Tuning a minibinder against a Vibrio Orf172 domain protein

The target is a Vibrio protein containing a bacteriophage T5 Orf172 DNA-binding domain, and the sequence used here may be just one domain of it. The site consists mainly of two strands, with neighboring loops and helical residues.

Target sequence: MDGYIYILSNKAMPGLLKIGTTTDIEGRLSSLFNTSVPYPFTLLFYSQVMESYRAETEIFNRLNAYRCNDSREFFEIDLDKAKAVVSSVIEEINGLYVDEGLDRYYNVWTCPD

Starting minibinder, 76 residues long: SNSRDRIRGMPINIKVRDNPDGTATARVKYLIIFANGEELEPREIFVYPRPRPGEEDKKAEEIVELLKAKARKLAR

The two are predicted to dock like this:
């Protein structure tokens, strides 16, 4: 099933990242801003993945040592380490291995404004 | 304080692979650098019919324009 893995922060909870899955990034952000939090969550990273539930399970297993508790999807881990684990799992699931010289590459620096 | 309403820069990396079924897959990694110093790192996958020979770069440019439009929507 297609979906996204996301990583969020909240300035009310420094040092914590929320990691999860959704099919609708904007809808998830909207639903997470409710009366239980003083600030909206900040989107830091998201990645499309073909098997989002399988990816989430594997990510949570690999990050279990950083997980605050088994009932919540919050992790005491810095962003770069979290991105590295999430990216590795997603590459394995999406089959993103690059054979030498078989792909075309484009690198662009732009600004939409 | 200043929000994520302005974008300062947007480096984009696109890796395109031709598939055996006549489609192509573009795997995109990009960074949205907001004027307030914050960053968002989206990753997207596009699957589309293989362009005619010689039109591959034009398709990549179309993808860049789509990402710029999406980044403007995320700049809120």
């Amino acid at each position: 099933m297609d979906g996204y893995i996301y990583i969020l922060s909240n300035k009310a909870m420094p040092g914590l990242l929320k990691i999860g899955t959704t099919t609708d990034i904007e809808g998830r952000l909207s639903s997470l801003f409710n009366t239980s939090v003083p600030y909206p969550f900040t989107l830091l990273f998201y990645s499309q993945v073909m098997e989002s539930y399988r990816a989430e399970t594997e990510i949570f297993n690999r990050l279990n040592a950083y997980r605050c508790n088994d009932s919540r999807e919050f992790f005491e881990i810095d962003l770069d380490k979290a991105k590295a684990v999430v990216s590795s799992v997603i590459e394995e699931i999406n089959g993103l291995y690059v054979d030498e010289g078989l792909d075309r590459y484009y690198n662009v620096w732009t600004c939409p404004d | 304080s200043n929000s994520r309403d302005r974008i300062r820069g947007m480096p984009i990396n696109i890796k395109v692979r031709d598939n055996p079924d006549g489609t192509a897959t573009a795997r995109v990694k990009y960074l949205i650098i907001f004027a307030n110093g914050e960053e968002l790192e989206p990753r997207e996958i596009f699957v589309y019919p293989r362009p005619r020979p010689g039109e591959e770069d034009k398709k990549a440019e179309e993808i860049v324009e789509l990402l710029k439009a999406k980044a403007r929507k995320l700049a809120r």

Read every effect on binding as a prediction, since structures and outcomes alike are computed rather than measured.

At the start, the binder's first strand pairs through backbone hydrogen bonds with target residues R104 to T110, and its third strand pairs with target L44 to Q48. A binder helix lies across target Y106, V108 and P112. Each round makes one or more substitutions in the working design, the best binder so far, and they carry forward only if the variant improves on it.

Round 1 makes E56W in the binder's helix, where the glutamate rests against target R104. In the prediction, the E56W variant looks like a far worse binder than the starting design. It has no reliable placement on the target, so there are no new contacts to inspect. A bulky, neutral ring is plausibly a poor replacement for an acid beside arginine.

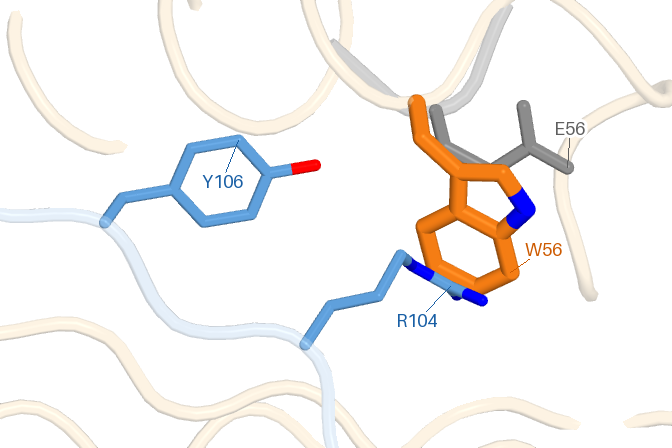
E56W laid onto the earlier design's pose near target R104 and Y106, with the old side chain gray, the new one orange and target residues blue. Dashes in these pictures mark polar contacts in a single prediction; the text follows the consensus of the predictions, so the two can differ.

Round 2 tries R72Y, replacing a helix arginine that touches target P112 and forms a salt bridge with D113. Following R72Y, the modelled complex shows severely impaired binding. Again the binder's position is uncertain. Tyrosine cannot pair with aspartate by charge, which may be part of the cost.

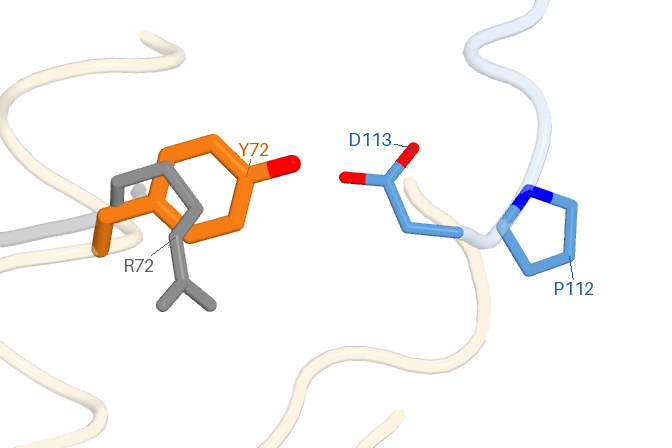
R72Y beside target P112 and D113.

Round 3 combines P11K and K70R. Binder P11, in the first strand, lies against target W109, while K70 in the helix grazes target Y4. With the pair in place, binding to the target drops, per the model. K11 still meets W109, and R70 finds no lasting partner. Added positive charge might suit position 11 poorly, but the two effects cannot be separated.

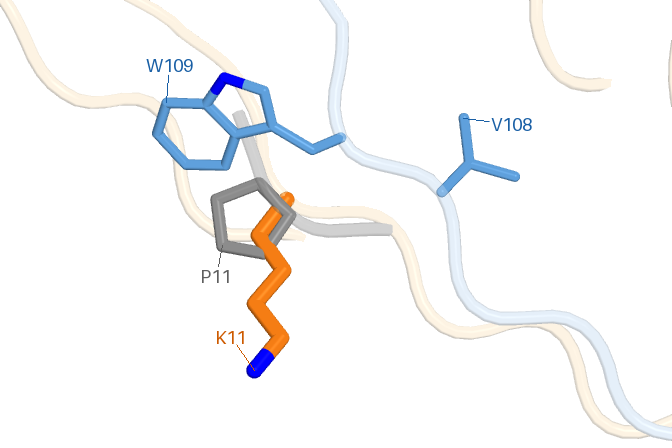
P11K beside target V108 and W109.

Round 4 makes P11D, P20K and A60V. Binder P11 touches target W109, the loop residue P20 has no regular partner, and A60 in the helix meets target Y106. Introduce these three and what you get is a predicted improvement in binding, so this becomes the working design. D11 and V60 keep the old partners, K20 makes a backbone hydrogen bond to target D99, and binder R17 now engages the same target loop. A better hold on that loop or fuller packing by valine could explain the gain, though no substitution can take the credit alone.

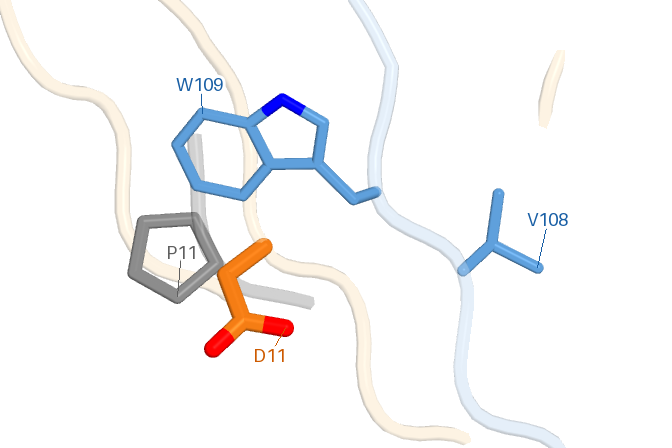
P11D beside target V108 and W109.

Round 5 changes the helix with E56A, D57A and K73E. Binder E56 now has a salt bridge to target R104 and a hydrogen bond to Y106, D57 brushes that tyrosine, and K73 touches target E26. Binding is evaluated for the trio, which hurts it badly in the calculation. The binder shifts, bringing A56 against target E91, and E73 has no stable contact. Removing the polar links of E56 may free the helix to move, although the other changes could contribute.

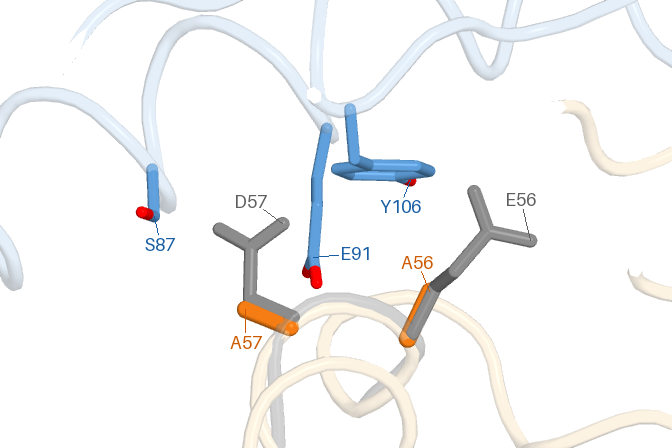
E56A and D57A with target S87, E91 and Y106, the old binder laid onto the new pose.

Round 6 brings I12H, L40Y and E56L. Binder I12 pairs its backbone with target V108, L40 nestles against target L43 and L44, and E56 holds target R104 and Y106. With these substitutions, the binder is expected to bind much less avidly. No dependable arrangement of the complex emerges, and with three parts of the interface altered together, the cause stays open.

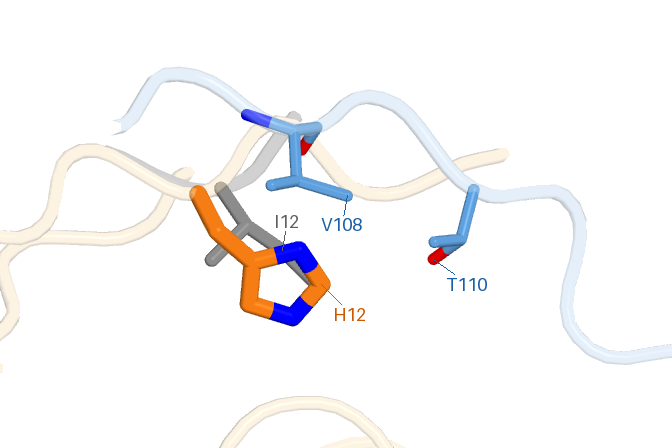
I12H beside target V108 and T110.

Round 7 tests K73F alone, at the helix lysine that touches target E26. The K73F variant is predicted to be a much worse binder than the working design. F73 still reaches E26, but binder R43 loses its salt bridge to target E91, and binder L74 leaves target L43. Lysine may suit this acidic neighbor better than phenylalanine or the earlier glutamate, though the harm could be indirect.

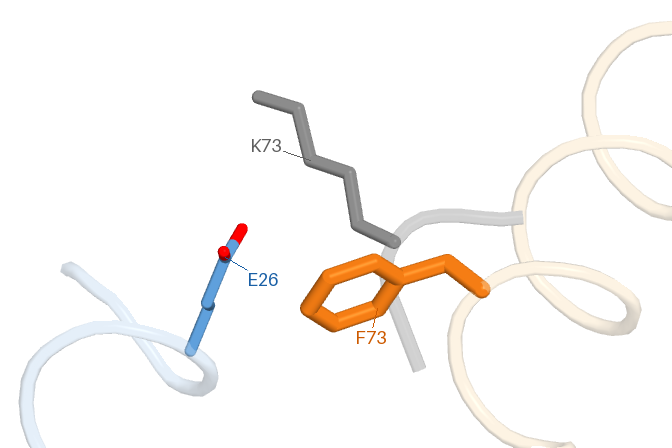
K73F beside target E26.

Round 8 makes R17N in the first strand. The arginine touches target V98 and G101, hydrogen bonds to the D99 backbone and forms a salt bridge with D103. Following R17N, the complex shows improved computed binding, and the substitution joins the working design. N17 keeps the V98 contact and hydrogen bonds to target D103 and the backbone of G101 and L102. A short amide seems to fit this loop better than a long, flexible charged group. Binder K73 also parts from target E26, so that contact appears dispensable.

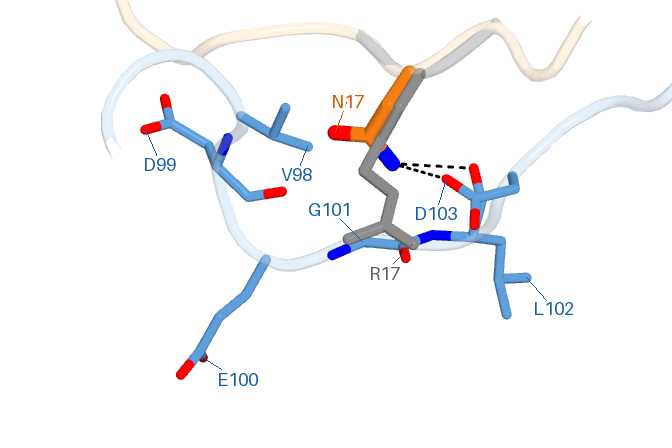
R17N beside the target loop from V98 to D103.

Round 9 pairs P42V and F46M in the third strand. Binder P42 sits against target Y46, whereas F46 has no consistent target contact. With both tried together, binding rises, per the model, and both are carried forward. V42 stays on Y46, M46 remains without a partner, and binder I12 and L40 gain packing against target V108 and F45, respectively. Valine favors strand geometry more than proline does, a plausible benefit, although F46M may share the credit.

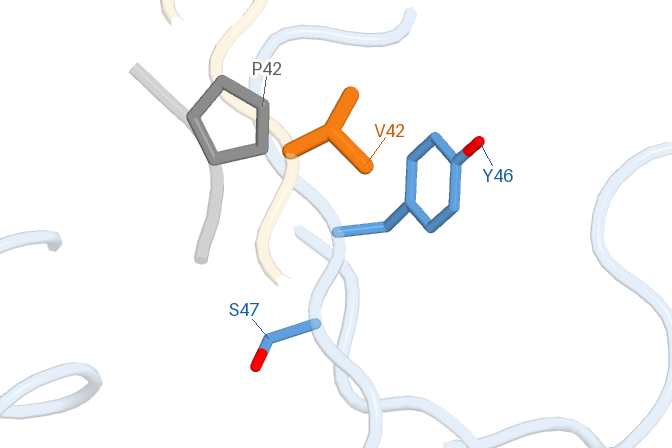
P42V beside target Y46 and S47.

Round 10 enlarges that valine, which rests on target Y46, with V42F. Introduce V42F and the result is a steep decline in predicted binding. F42 touches the same tyrosine, so the contacts do not explain the loss. The ring may simply be too large for this position.

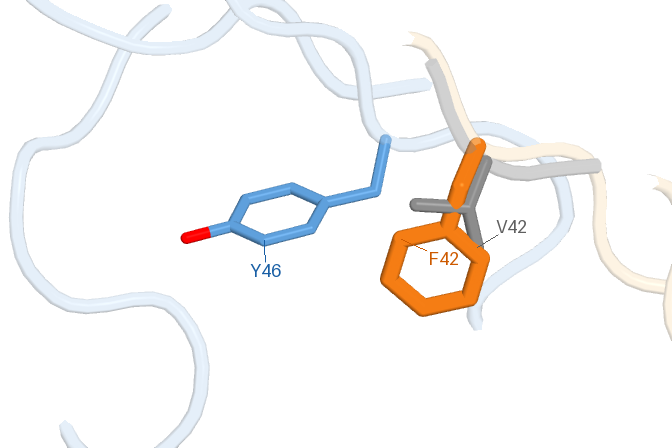
V42F beside target Y46.

Round 11 tries R43Y in the third strand. The arginine lies against target F45 and S47, pairs its backbone with Y46 and Q48, and makes polar links to S87 and E91. Evaluated in the model, R43Y neither helps nor hurts binding appreciably, and it is not kept. Tyrosine retains the packing and backbone bonds but loses both polar links, suggesting that those links are not essential.

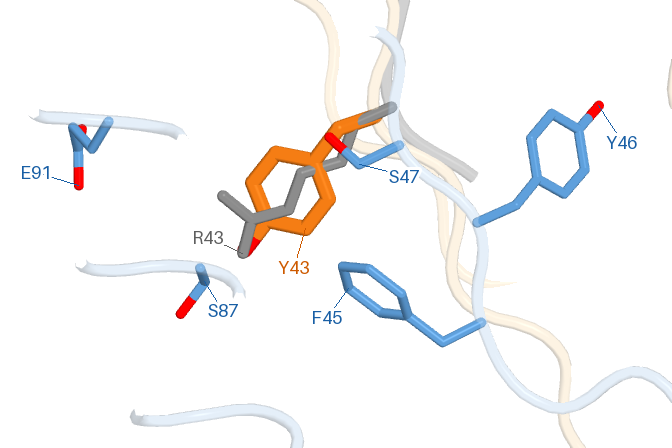
R43Y with target F45, Y46, S47, S87 and E91.

Round 12 makes L40M, where the third-strand leucine covers target L43, L44 and F45. With L40M, the prediction is that the binder may well bind just as before, so leucine stays. Methionine touches only L43, yet another flexible hydrophobic side chain of similar size appears sufficient.

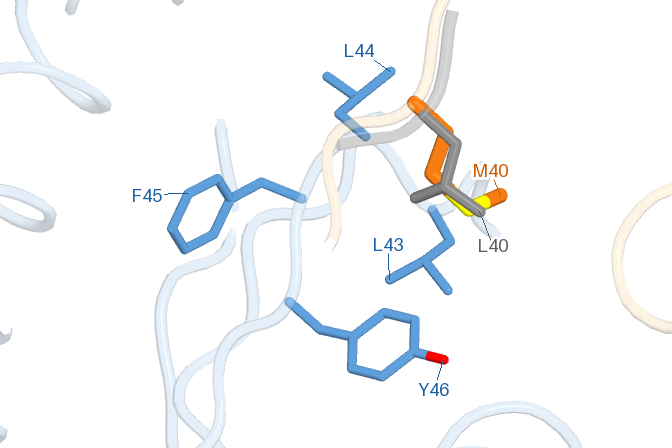
L40M beside target L43, L44, F45 and Y46.

Round 13 tests N13Q, lengthening a first-strand amide that hydrogen bonds to target N107. The modelled variant looks like neither a better nor a worse binder than the working design, which stands. Q13 only skims target Y106 and N107, so the lost bond probably contributes little.

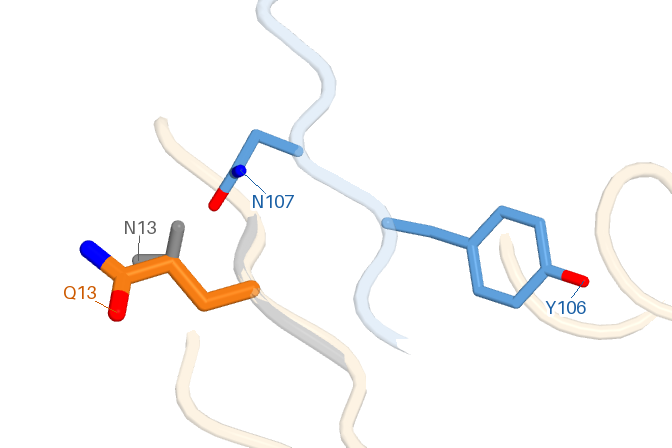
N13Q beside target Y106 and N107.

Round 14 introduces K68W at a helix lysine lying against target T110 and P112. Following K68W, the complex shows essentially unchanged predicted binding, and lysine is retained. Tryptophan keeps both partners, adds target C111 and hydrogen bonds to T110, while binder I7 and M10 lose touch with P112. The gains and losses may cancel.

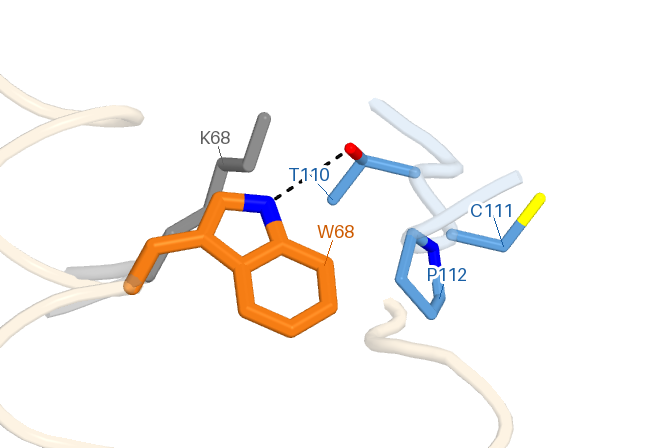
K68W beside target T110, C111 and P112.

Round 15 combines M10W, R27K and K68T. Binder M10 pairs its backbone with target T110 and touches P112, and binder K68 meets both. R27, in the second strand, contacts target V98 and forms a salt bridge with D103. With all three tried, binding drops sharply, per the model. W10 keeps its partners, but K27 loses the salt bridge, T68 disengages, and binder E56 loses its polar links to target R104 and Y106. These scattered losses could add up, with no single culprit identified.

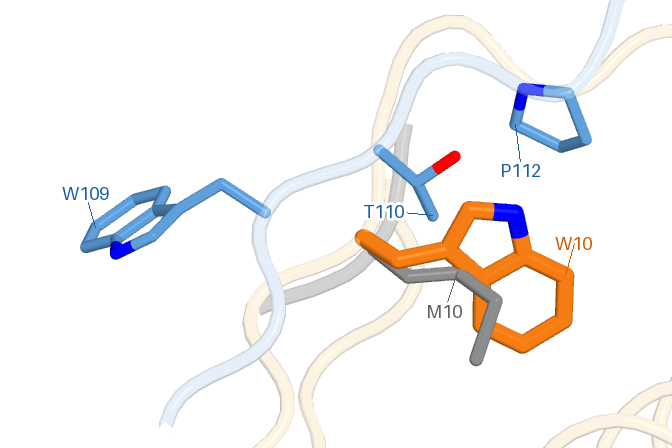
M10W beside target W109, T110 and P112.

Round 16 alters the third strand with L40M, V42F and R43N. The old residues together cover target L43 to Q48, and the arginine also reaches S87 and E91. Introduce this set and you get a large decline in computed binding. N43 preserves the backbone pairing but gives up target F45, S87 and E91, while M40 touches only L43, and F42 meets L43 and Y46. Since L40M alone is neutral and V42F alone is very harmful, phenylalanine could account for the result, leaving the effect of R43N unknown.

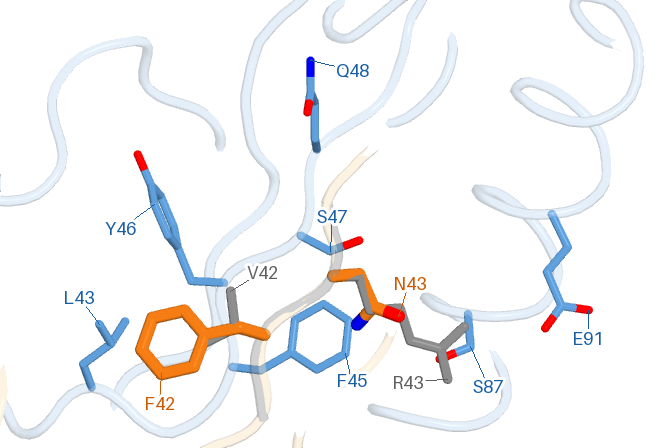
R43N and V42F with target L43, F45 to Q48, S87 and E91.

Round 17 makes E44D, shortening a third-strand acid that only grazes target Y46 and Q48. Binding is computed for E44D, which neither helps nor hurts noticeably, and it is set aside. D44 just brushes Q48, and binder R43 and I45 lose hydrogen bonds to target S87 and Q48, respectively. This end of the strand seems to tolerate some loosening.

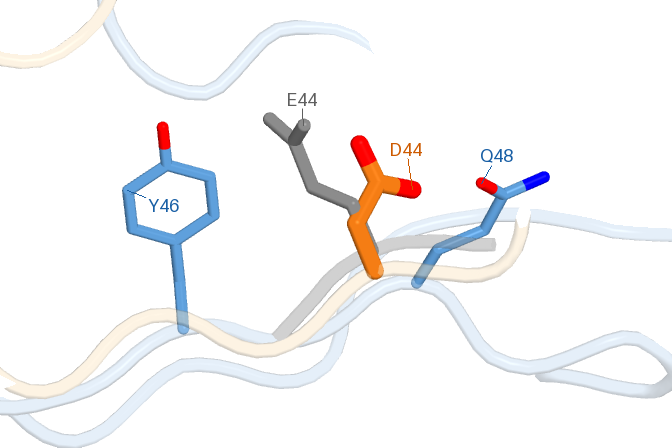
E44D beside target Y46 and Q48.

Round 18 applies V42A, D57N and L74I. Binder V42 rests on target Y46, while the helix residues D57 and L74 lightly touch target Y106 and Y46, respectively. With these changes, the binder is predicted to bind less avidly. A42 still meets Y46, and new hydrogen bonds form to that tyrosine, but binder N17 and R27 lose their packing on target V98. Alanine may be too small or too weak a strand former, though it is not tested alone.

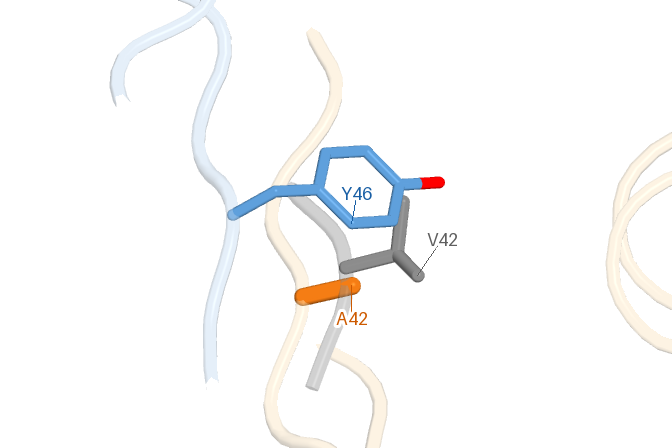
V42A beside target Y46.

The best design overall is the one from round 9, carrying P11D, R17N, P20K, P42V, F46M and A60V. It is predicted to bind far better than the start, and its interface is modelled with confidence.

Final sequence: SNSRDRIRGMDINIKVNDNKDGTATARVKYLIIFANGEELEVREIMVYPRPRPGEEDKKVEEIVELLKAKARKLAR

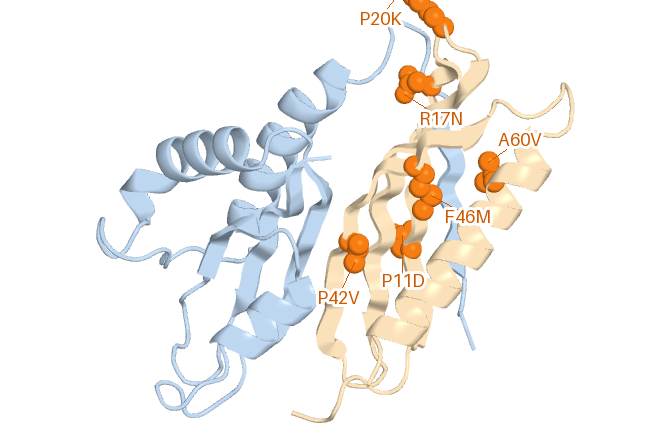
The final complex, with the target pale blue, the binder pale orange and side chains that differ from the start as orange spheres.

The predictions favor a binder that pairs with both target strands: binder positions 10, 12, 14 and 16 along target R104 to T110, and positions 41 and 43 along target L44 to Q48. Around that framework, they favor a medium hydrophobic side chain at binder position 40 and a short amide at 17 for the target loop around D103. The best design also has compact valines at 42 and 60, against target Y46 and Y106, along with aspartate at 11 and lysine at 20, although each of these arrives with other changes.

The models also support keeping binder E56 as an acid facing target R104, R72 as a base near target P112 and D113, and lysine at 73. They disfavor aromatic replacements at binder positions 42, 56, 72 and 73. Aromatics at 43 and 68 and conservative changes at 13, 40 and 44 are tolerated, but bring no predicted gain in binding.